Engineer: The target is a ricin B lectin domain-containing protein from Gnathostomata, possibly a single domain of it: MIPSFGAFYQAVTMHRQKPDNRVPDHQDIAFGALQQGSNCLDTLGHFADGVVGVYECHNAGGNQEWALTKGKSVKHMDLCLTVVDRVAGSLIKLQGCRDNDSRQKWEQIENNAKLRHVGSNLCLDSRNTRSGGLTVEICNPSLSQQWKFTLNLQQ

The starting nanobody, numbered sequentially rather than by an antibody scheme, is: QVQLVESGGGLVQPGGSLRLSCAASGFTLSDFAPGWYRQAPGKQRELVARFTVSGRLNYADSVKGRFTISGDNAKNTVYLQMNSLKPEDTAVYYCNAIGPFPPPGRPYYQYWGQGTQVTVSS

Predicted complex (target, then binder):
């Protein structure tokens, strides 16, 4: 007997809101899935102090839904991508969002095709997702550093 | 038993319209992110339209402005209104529902319908 699909997922499913195809938040710089080819940034179901990874894009929101906020954070629910150590190769962690935390400030560069940590000038990189998770690395032209939001809310 | 059943496909002339329906049984569709995919002969299955779990709408660029996804929670059903149909819209259309919050180490769970054929031809 196959267990009911919904029994496990219903515990984490958010209350459904009305459909809206407009930009989701007045202040966000970018929103939606953060794509690298056919893969998307994904929380992998982790919470605070968890690593992030990539997974095939499903375009259903959930663990693949991110905002680049006006405050320069890359935010999923109440968690923000955080550079714990400002050294190339260091893992990115999810941590509670804090408005004045320089470890959580990101900017789009190269025509919105890459994400760079403000202050360290290191780039979000997927090269180590098989071994540990996303890291920051010296910015380079690698496809592992190519990231685009599905919805860009500024020019 | 869990099931998604599509209906509403058929043969239509270019410029015509069709409305597809997908009724879910054995689970509550609004607990998932429902959507529509299509697969044309010799091509990979592609997303057409989807609700996110928060209720936002995602459309493929090729159908924006022509197709509209909608839902009726009371009927446990999702719809695809297809207007201004073109020969390149010819495909089998599949209903899908995905639970987009798997916990760590668990796979994404998806339900698929059997598909309904849409043929746009003069």
């Amino acid at each position: 007997m196959i267990p009911s699909f919904g029994a496990f997922y219903q515990a984490v499913t958010m209350h459904r809101q009305k459909p809206d195809n407009r930009v989701p938040d007045h202040q966000d710089i970018a929103f939606g899935a953060l794509q690298q080819g056919s893969n998307c940034l994904d929380t992998l179901g982790h919470f605070a102090d968890g690593v992030v990874g990539v997974y095939e894009c499903h375009n259903a929101g959930g663990n693949q839904e991110w905002a680049l906020t006006k405050g320069k954070s890359v935010k999923h629910m109440d968690l923000c991508l955080t550079v714990v150590d400002r050294v190339a190769g260091s893992l990115i962690k999810l941590q509670g969002c804090r408005d004045n935390d320089s470890r959580q400030k990101w900017e789009q560069i190269e025509n919105n095709a890459k994400l760079r940590h403000v202050g360290s000038n290191l780039c979000l990189d997927s090269r180590n997702t098989r071994s540990g998770g996303l890291t920051v690395e010296i910015c380079n032209p690698s496809l592992s550093q190519q990231w685009k939001f599905t919805l860009n809310l500024q020019q | 038993q869990v099931q998604l059943v599509e209906s509403g496909g058929g043969l239509v002339q270019p410029g015509g319209s069709l409305r597809l329906s997908c009724a879910a049984s054995g689970f509550t569709l609004s607990d998932f992110a429902p959507g529509w995919y299509r697969q044309a002969p010799g091509k990979q299955r592609e997303l057409v339209a989807r609700f996110t779990v928060s209720g936002r709408l995602n459309y493929a660029d090729s159908v924006k402005g022509r197709f509209t996804i909608s839902g009726d929670n009371a009927k446990n059903t999702v719809y695809l209104q297809m207007n201004s149909l073109k020969p390149e819209d010819t495909a089998v259309y599949y209903c899908n529902a995905i639970g987009p919050f798997p916990p760590p180490g668990r796979p994404y769970y998806q339900y698929w319908g059997q598909g309904t054929q849409v043929t746009v031809s003069s």

Analyst: All structures and effects on binding here come from computer predictions rather than measurements.

Engineer: If we make Tyr108Arg in the binder's CDR3, does binding suffer?

Analyst: Yes, predicted binding suffers badly. Tyr108 hydrogen-bonds to the target's Asp42 and His58 and rests against Tyr55 and His58. The mutant has no reliable placement, but a flexible, charged arginine is probably a poor substitute for that flat ring and its hydroxyl.

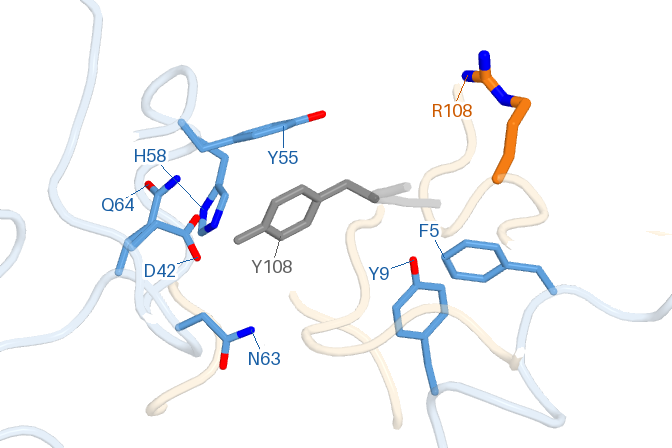
Tyr108Arg overlaid on the parent's pose near target Asp42, Tyr55 and His58, with the old side chain gray, the new one orange and target residues blue. Dashes in these pictures mark polar contacts in a single prediction; only those that persist from model to model count as bonds in the text.

Engineer: Compared with the parent sequence, does Ile98Leu in CDR3 improve binding?

Analyst: No, predicted binding is on a par. Both side chains touch the target's His58, although the pose shifts, so either similarly sized hydrophobic residue seems to serve. Ile98 stays.

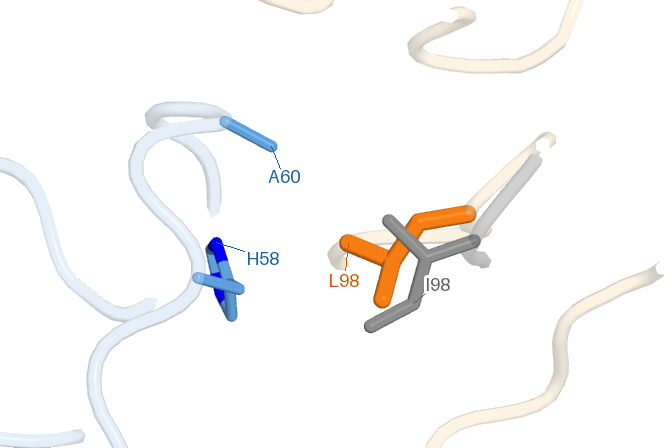
Ile98Leu beside target His58 and Ala60.

Engineer: Any binding penalty from Arg56Lys in CDR2?

Analyst: Yes, a predicted penalty. Arg56 lies against the target's Pro24 and Phe31, while the lysine mutant cannot be placed with confidence. The charge is preserved, so arginine's longer reach or flat guanidinium group may be what matters.

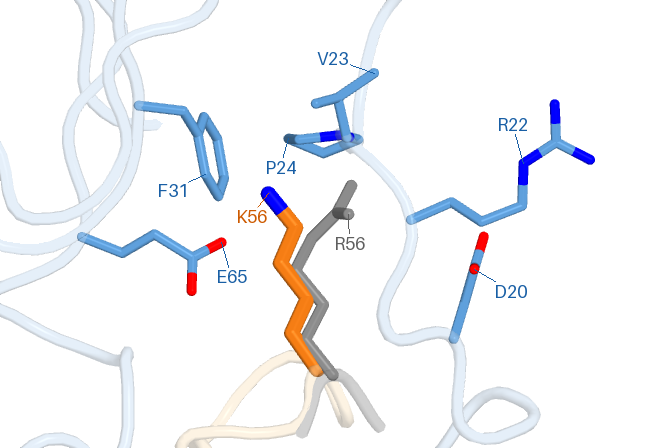
Arg56Lys overlaid on the parent's pose near target Pro24, Phe31 and Glu65.

Engineer: Consider Arg50Leu in CDR2 with Gly99Arg and Pro104Ser in CDR3. Do they raise, lower or preserve binding?

Analyst: They lower it in the prediction. In the parent, Arg50 hydrogen-bonds to the backbone of target His58 and touches Ala60, Gly99 only grazes Tyr9, and Pro104 sits against Gly45 and His46. Leucine's side chain cannot make that hydrogen bond, but with simultaneous swaps and an uncertain pose, none can be singled out.

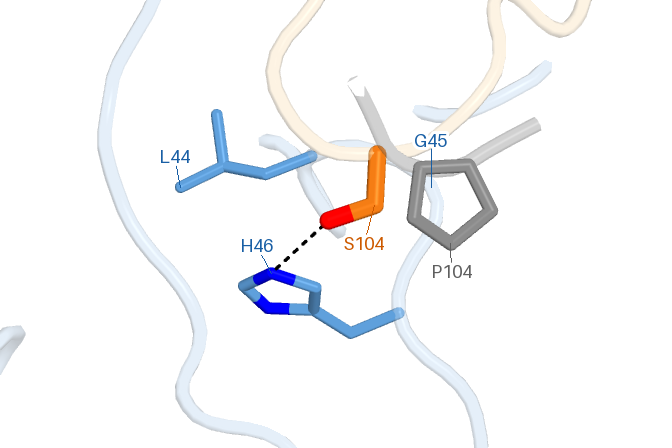
Pro104Ser beside target Leu44, Gly45 and His46.

Engineer: Would binding suffer with Pro107Tyr in CDR3?

Analyst: Yes, the model expects a large loss. Pro107 has no consistent contact with the target and the mutant has no dependable pose, so contacts don't explain this. Proline restricts the backbone and may hold the loop in shape for neighboring Tyr108.

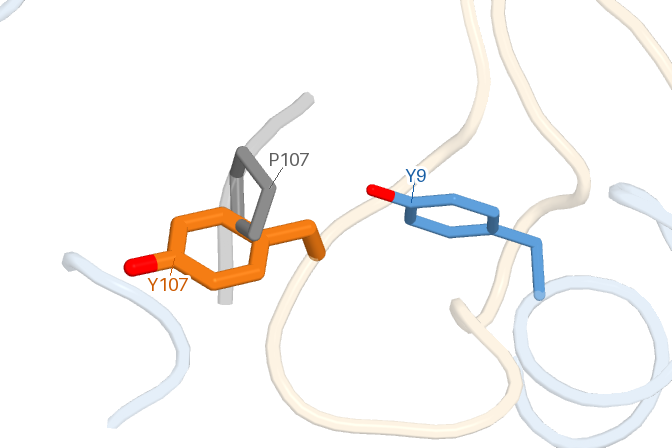
Pro107Tyr overlaid on the parent's pose near target Tyr9.

Engineer: Does Pro102Arg, also in CDR3, bind better than the parent?

Analyst: Yes, predicted binding improves greatly. Position 102 keeps its backbone hydrogen bond to target Asn63, and arginine also reaches Leu44 and Tyr55. Its long side chain plausibly covers surface that proline cannot, outweighing the loss of binder Tyr108's hydrogen bond to target His58. This mutant becomes the parent sequence.

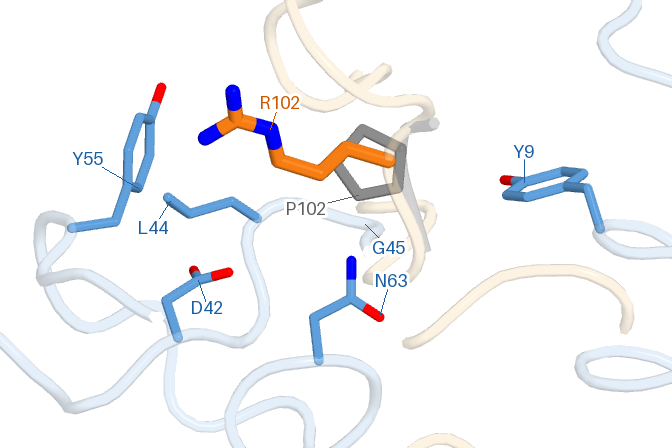
Pro102Arg among target Asp42, Leu44, Tyr55 and Asn63.

Engineer: Is there a penalty for Tyr108Gln in CDR3?

Analyst: Yes, a heavy one is predicted. Tyr108 still hydrogen-bonds to target Asp42 and lies against Tyr55 and His58, whereas the mutant finds no convincing pose. Glutamine, like arginine, can hydrogen-bond, which suggests that polarity cannot replace the ring's shape and reach.

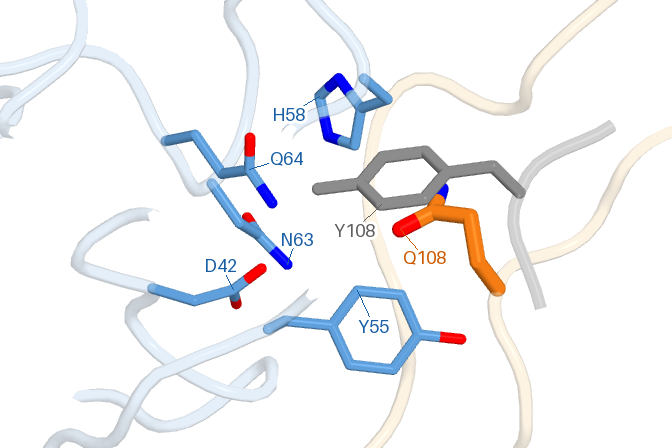
Tyr108Gln near target Asp42, Tyr55 and His58.

Engineer: Take Val53Tyr in CDR2 with Phe101Asn and Tyr111Phe in CDR3. Does binding rise, fall or hold?

Analyst: It is predicted to fall. Tyr53 keeps the backbone hydrogen bond to target Ala60 and adds contact with Ala60, Gly61 and Gly62. Asn101 gives up phenylalanine's contacts with target Val12 and Gly62 and merely brushes Arg16, while position 111 stays out of steady contact. The pose shifts, and binder Pro100 loses its hold on target Ala60, Gly62 and Asn63. That may be the cost, though no single swap can be blamed.

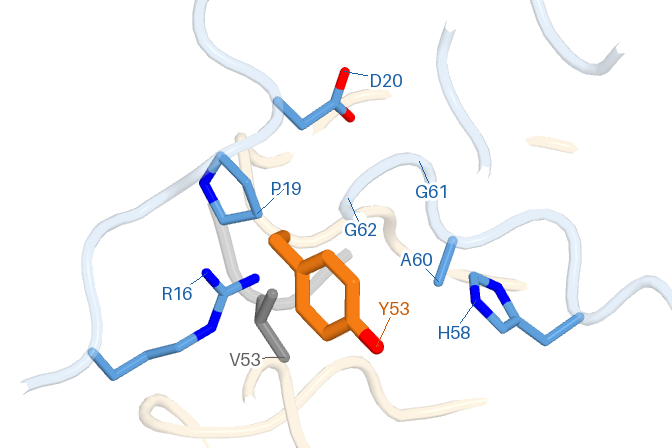
Val53Tyr beside target Ala60, Gly61 and Gly62.

Engineer: If we make Asp31Asn and Phe32Tyr in CDR1 with Gly99Asp in CDR3, does binding suffer?

Analyst: No, predicted binding improves. Asp99 forms a salt bridge with target Arg16, and Tyr32's backbone hydrogen-bonds to the same residue, where neither position had a steady contact before. Position 31 loses a faint contact with target Met14. As the pose shifts, binder Pro100 gains target Gly61, and binder Arg56 leaves Phe31. Engaging Arg16 is a plausible explanation, although this mutant doesn't separate the swaps. All three enter the parent sequence.

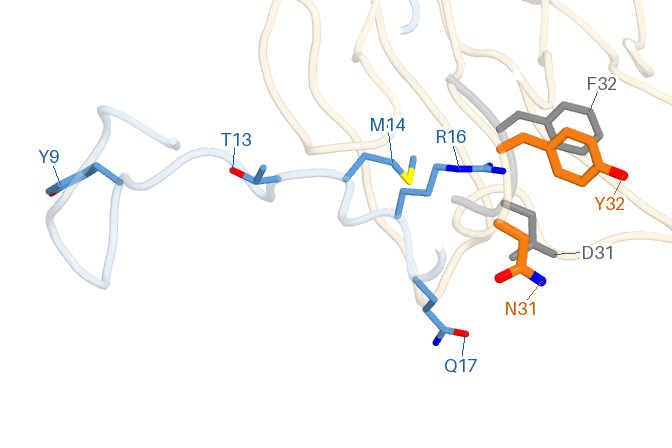
Asp31Asn and Phe32Tyr near target Met14, Arg16 and Gln17.

Engineer: Against that parent, does Val53Gln in CDR2 improve binding?

Analyst: No, the predictions are about level. Glutamine loses valine's contact with target Arg16 but retains the backbone hydrogen bond to Ala60, and binder Arg102 regains target Tyr55 in a shifted pose. A main-chain bond needs no particular side chain, which may explain the tolerance. Val53 stays.

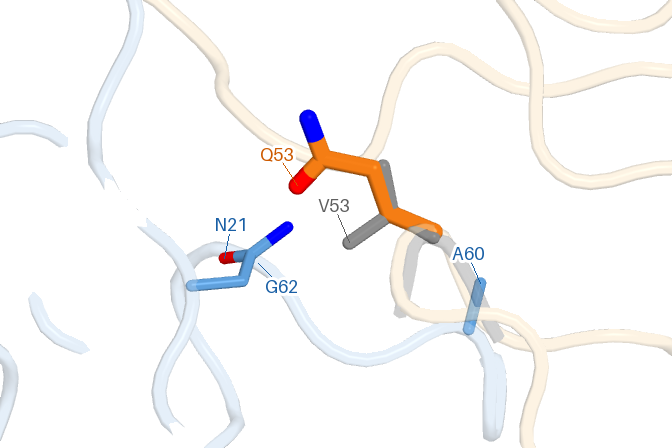
Val53Gln near target Asn21, Ala60 and Gly62, with the old binder overlaid on the new pose.

Engineer: Any penalty from Thr52Asn and Val53Leu in CDR2 together with Arg102Gly in CDR3?

Analyst: Yes, a large predicted penalty. Asn52 still touches target Ala60, and Leu53 keeps its backbone bond there while trading Arg16 for Lys18 and Asn21. Gly102 keeps the backbone bond to target Asn63 but loses Leu44. The pose moves, and binder Asn58 loses its hydrogen bond to target Asn59. Given the earlier gain from Arg102, its removal is a likely contributor, but it isn't isolated here.

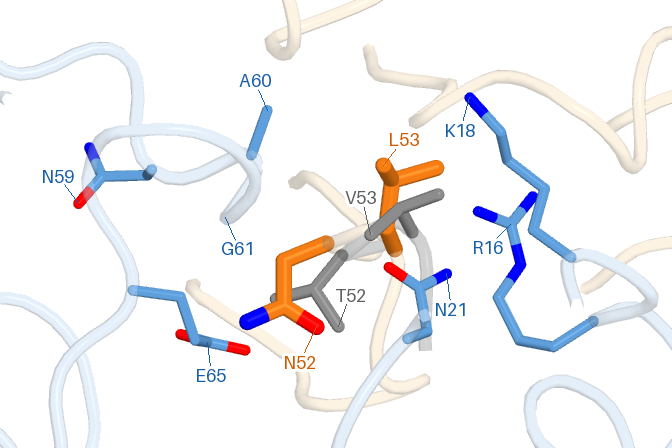
Val53Leu and Thr52Asn near target Arg16, Lys18, Asn21 and Ala60.

Engineer: Consider Tyr32Glu in CDR1. Does it raise, lower or preserve binding?

Analyst: It roughly preserves predicted binding. The backbone hydrogen bond to target Arg16 disappears, and glutamate only skims Lys18. In the shifted pose, binder Arg56 and Arg102 regain target Phe31 and Tyr55 respectively, perhaps compensating. Tyr32 stays, though it seems dispensable.

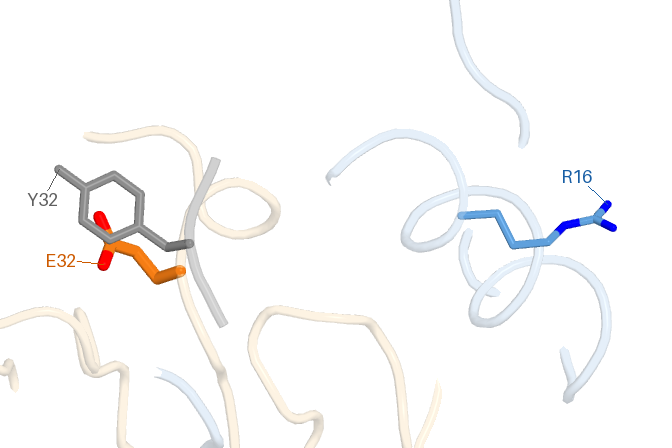
Tyr32Glu beside target Arg16.

Engineer: Would Pro100Leu in CDR3 hurt binding?

Analyst: Yes, severely, according to the model. Pro100 fits against the target's Ala60, Gly61 and Gly62 and makes a backbone hydrogen bond with Asn63. Leucine touches Phe5, His58 and Ala60 instead, losing that bond, and binder Phe101 leaves target Gly62. New hydrogen bonds elsewhere in the shifted pose don't make up for it. This glycine-rich loop seems to suit a compact, rigid partner.

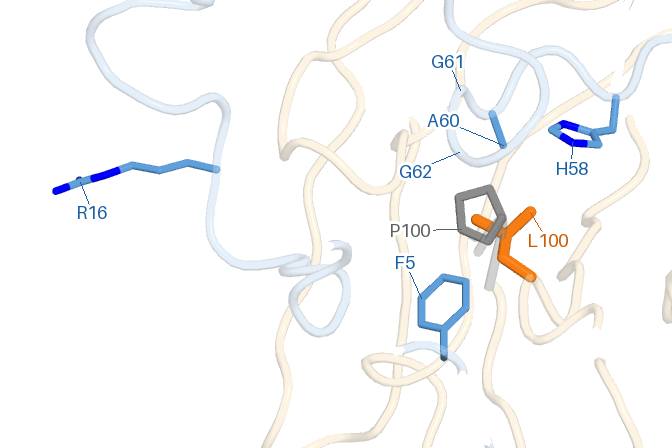
Pro100Leu among target Phe5, His58, Ala60, Gly61 and Gly62.

Engineer: Does combining Pro34Gln in CDR1, Thr52Ile in CDR2 and Pro100Ala in CDR3 improve on the parent?

Analyst: No, predicted binding declines sharply. Position 34 has no steady contact either way, and Ile52 touches target Ala60 as threonine does. Ala100 keeps target Ala60 and the Asn63 bond but loses Gly61 and Gly62. The pose shifts, breaking the hydrogen bonds from binder Val53 and Asn58 to target Ala60 and Asn59. This fits a preference for proline at 100, though the other swaps may contribute.

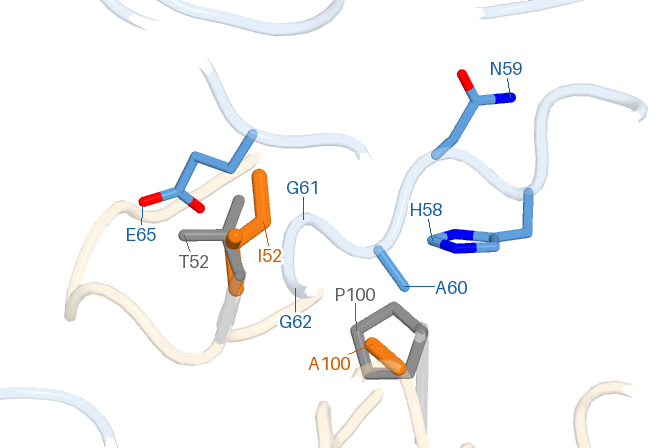
Pro100Ala and Thr52Ile near target Asn59, Ala60, Gly61 and Gly62, with the old binder overlaid on the new pose.

Engineer: Is there a cost to Arg50Thr in CDR2 with Ile98Tyr and Tyr108Phe in CDR3?

Analyst: Yes, a steep predicted cost, and no trustworthy pose. All three parent residues meet target His58: Arg50 bonds to its backbone, while Ile98 and Tyr108 rest against it. Threonine is much shorter than arginine, tyrosine could crowd position 98, and phenylalanine lacks the hydroxyl that bonds to target Asp42. Any of these might be responsible.

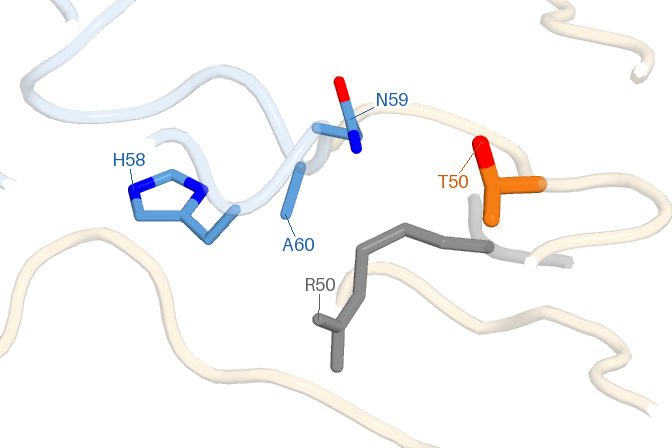
Arg50Thr beside target His58, Asn59 and Ala60.

Engineer: Take Phe101Glu in CDR3. Does binding go up, go down or stay level?

Analyst: It goes down in the prediction. Both residues touch target Gly62, and the pose shifts without an evident loss, so the contacts don't explain it. Since asparagine here also belongs to a mutant predicted to be weaker, this position may prefer a hydrophobic ring to a polar group.

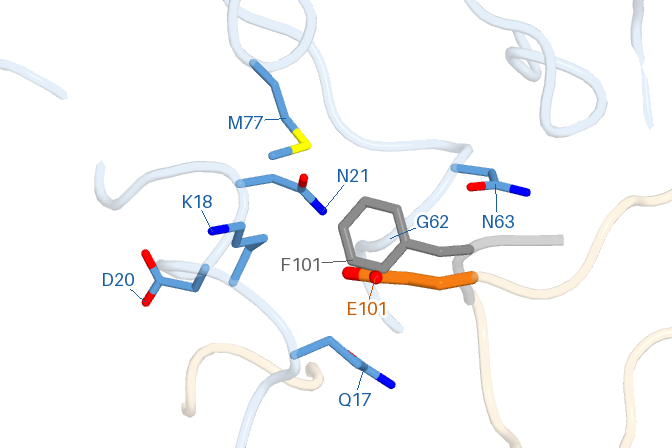
Phe101Glu near target Asp20, Gly62, Asn63 and Met77.

Engineer: If we make Asp99Thr in CDR3, does binding suffer?

Analyst: Yes, predicted binding suffers. Uncharged threonine loses the salt bridge to target Arg16 and touches Tyr9 instead. In the shifted pose, binder Arg102 gains a salt bridge to target Asp42 and contact with Tyr55, yet that isn't enough. This single swap supports Asp99's charge as a contributor to the earlier gain.

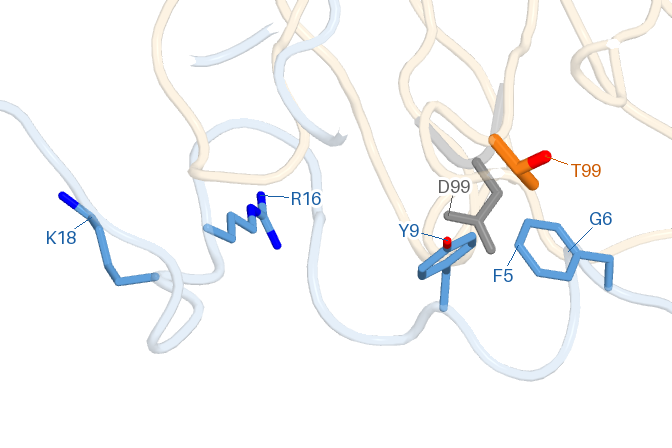
Asp99Thr near target Tyr9, Arg16 and Lys18.

Engineer: Which design comes out best overall?

Analyst: The one carrying Asp31Asn, Phe32Tyr, Gly99Asp and Pro102Arg. It is predicted to bind far better than the start, with moderate confidence in the modelled interface: QVQLVESGGGLVQPGGSLRLSCAASGFTLSNYAPGWYRQAPGKQRELVARFTVSGRLNYADSVKGRFTISGDNAKNTVYLQMNSLKPEDTAVYYCNAIDPFRPPGRPYYQYWGQGTQVTVSS

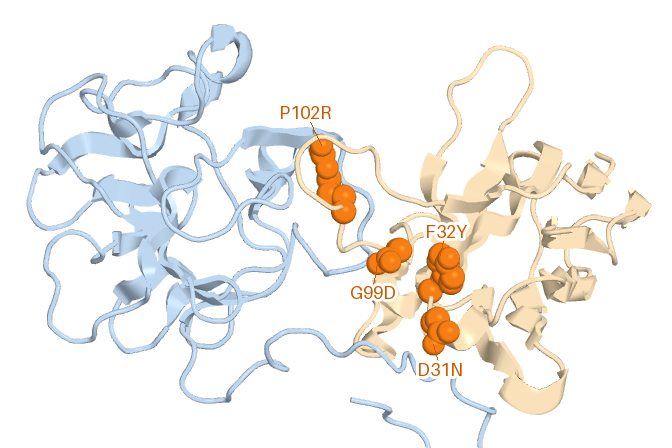
The final complex, with the target pale blue, the binder pale orange and side chains that differ from the start as orange spheres.

Engineer: What does this target want from a binder?

Analyst: The predictions favor a close fit along the target's loop from His58 to Asn63. Binder Arg50, Val53 and Asn58 hydrogen-bond to its backbone, while compact Pro100 and hydrophobic Phe101 lie against it. Around that core, they favor Tyr108 against target Asp42, Tyr55 and His58, the long Arg102 reaching Leu44, and acidic Asp99 paired with Arg16. Arginine beats lysine at binder position 56, which in the final model touches target Pro24 and forms a salt bridge with Glu65.

There is some latitude in the binder, with glutamate tolerated at 32, glutamine at 53 and leucine at 98. The predictions argue against replacing Tyr108 with a flexible polar residue, putting bulk at 100 or an acid at 101, removing the charge at 99, or assuming that Pro107 is free to change because it makes no steady contact.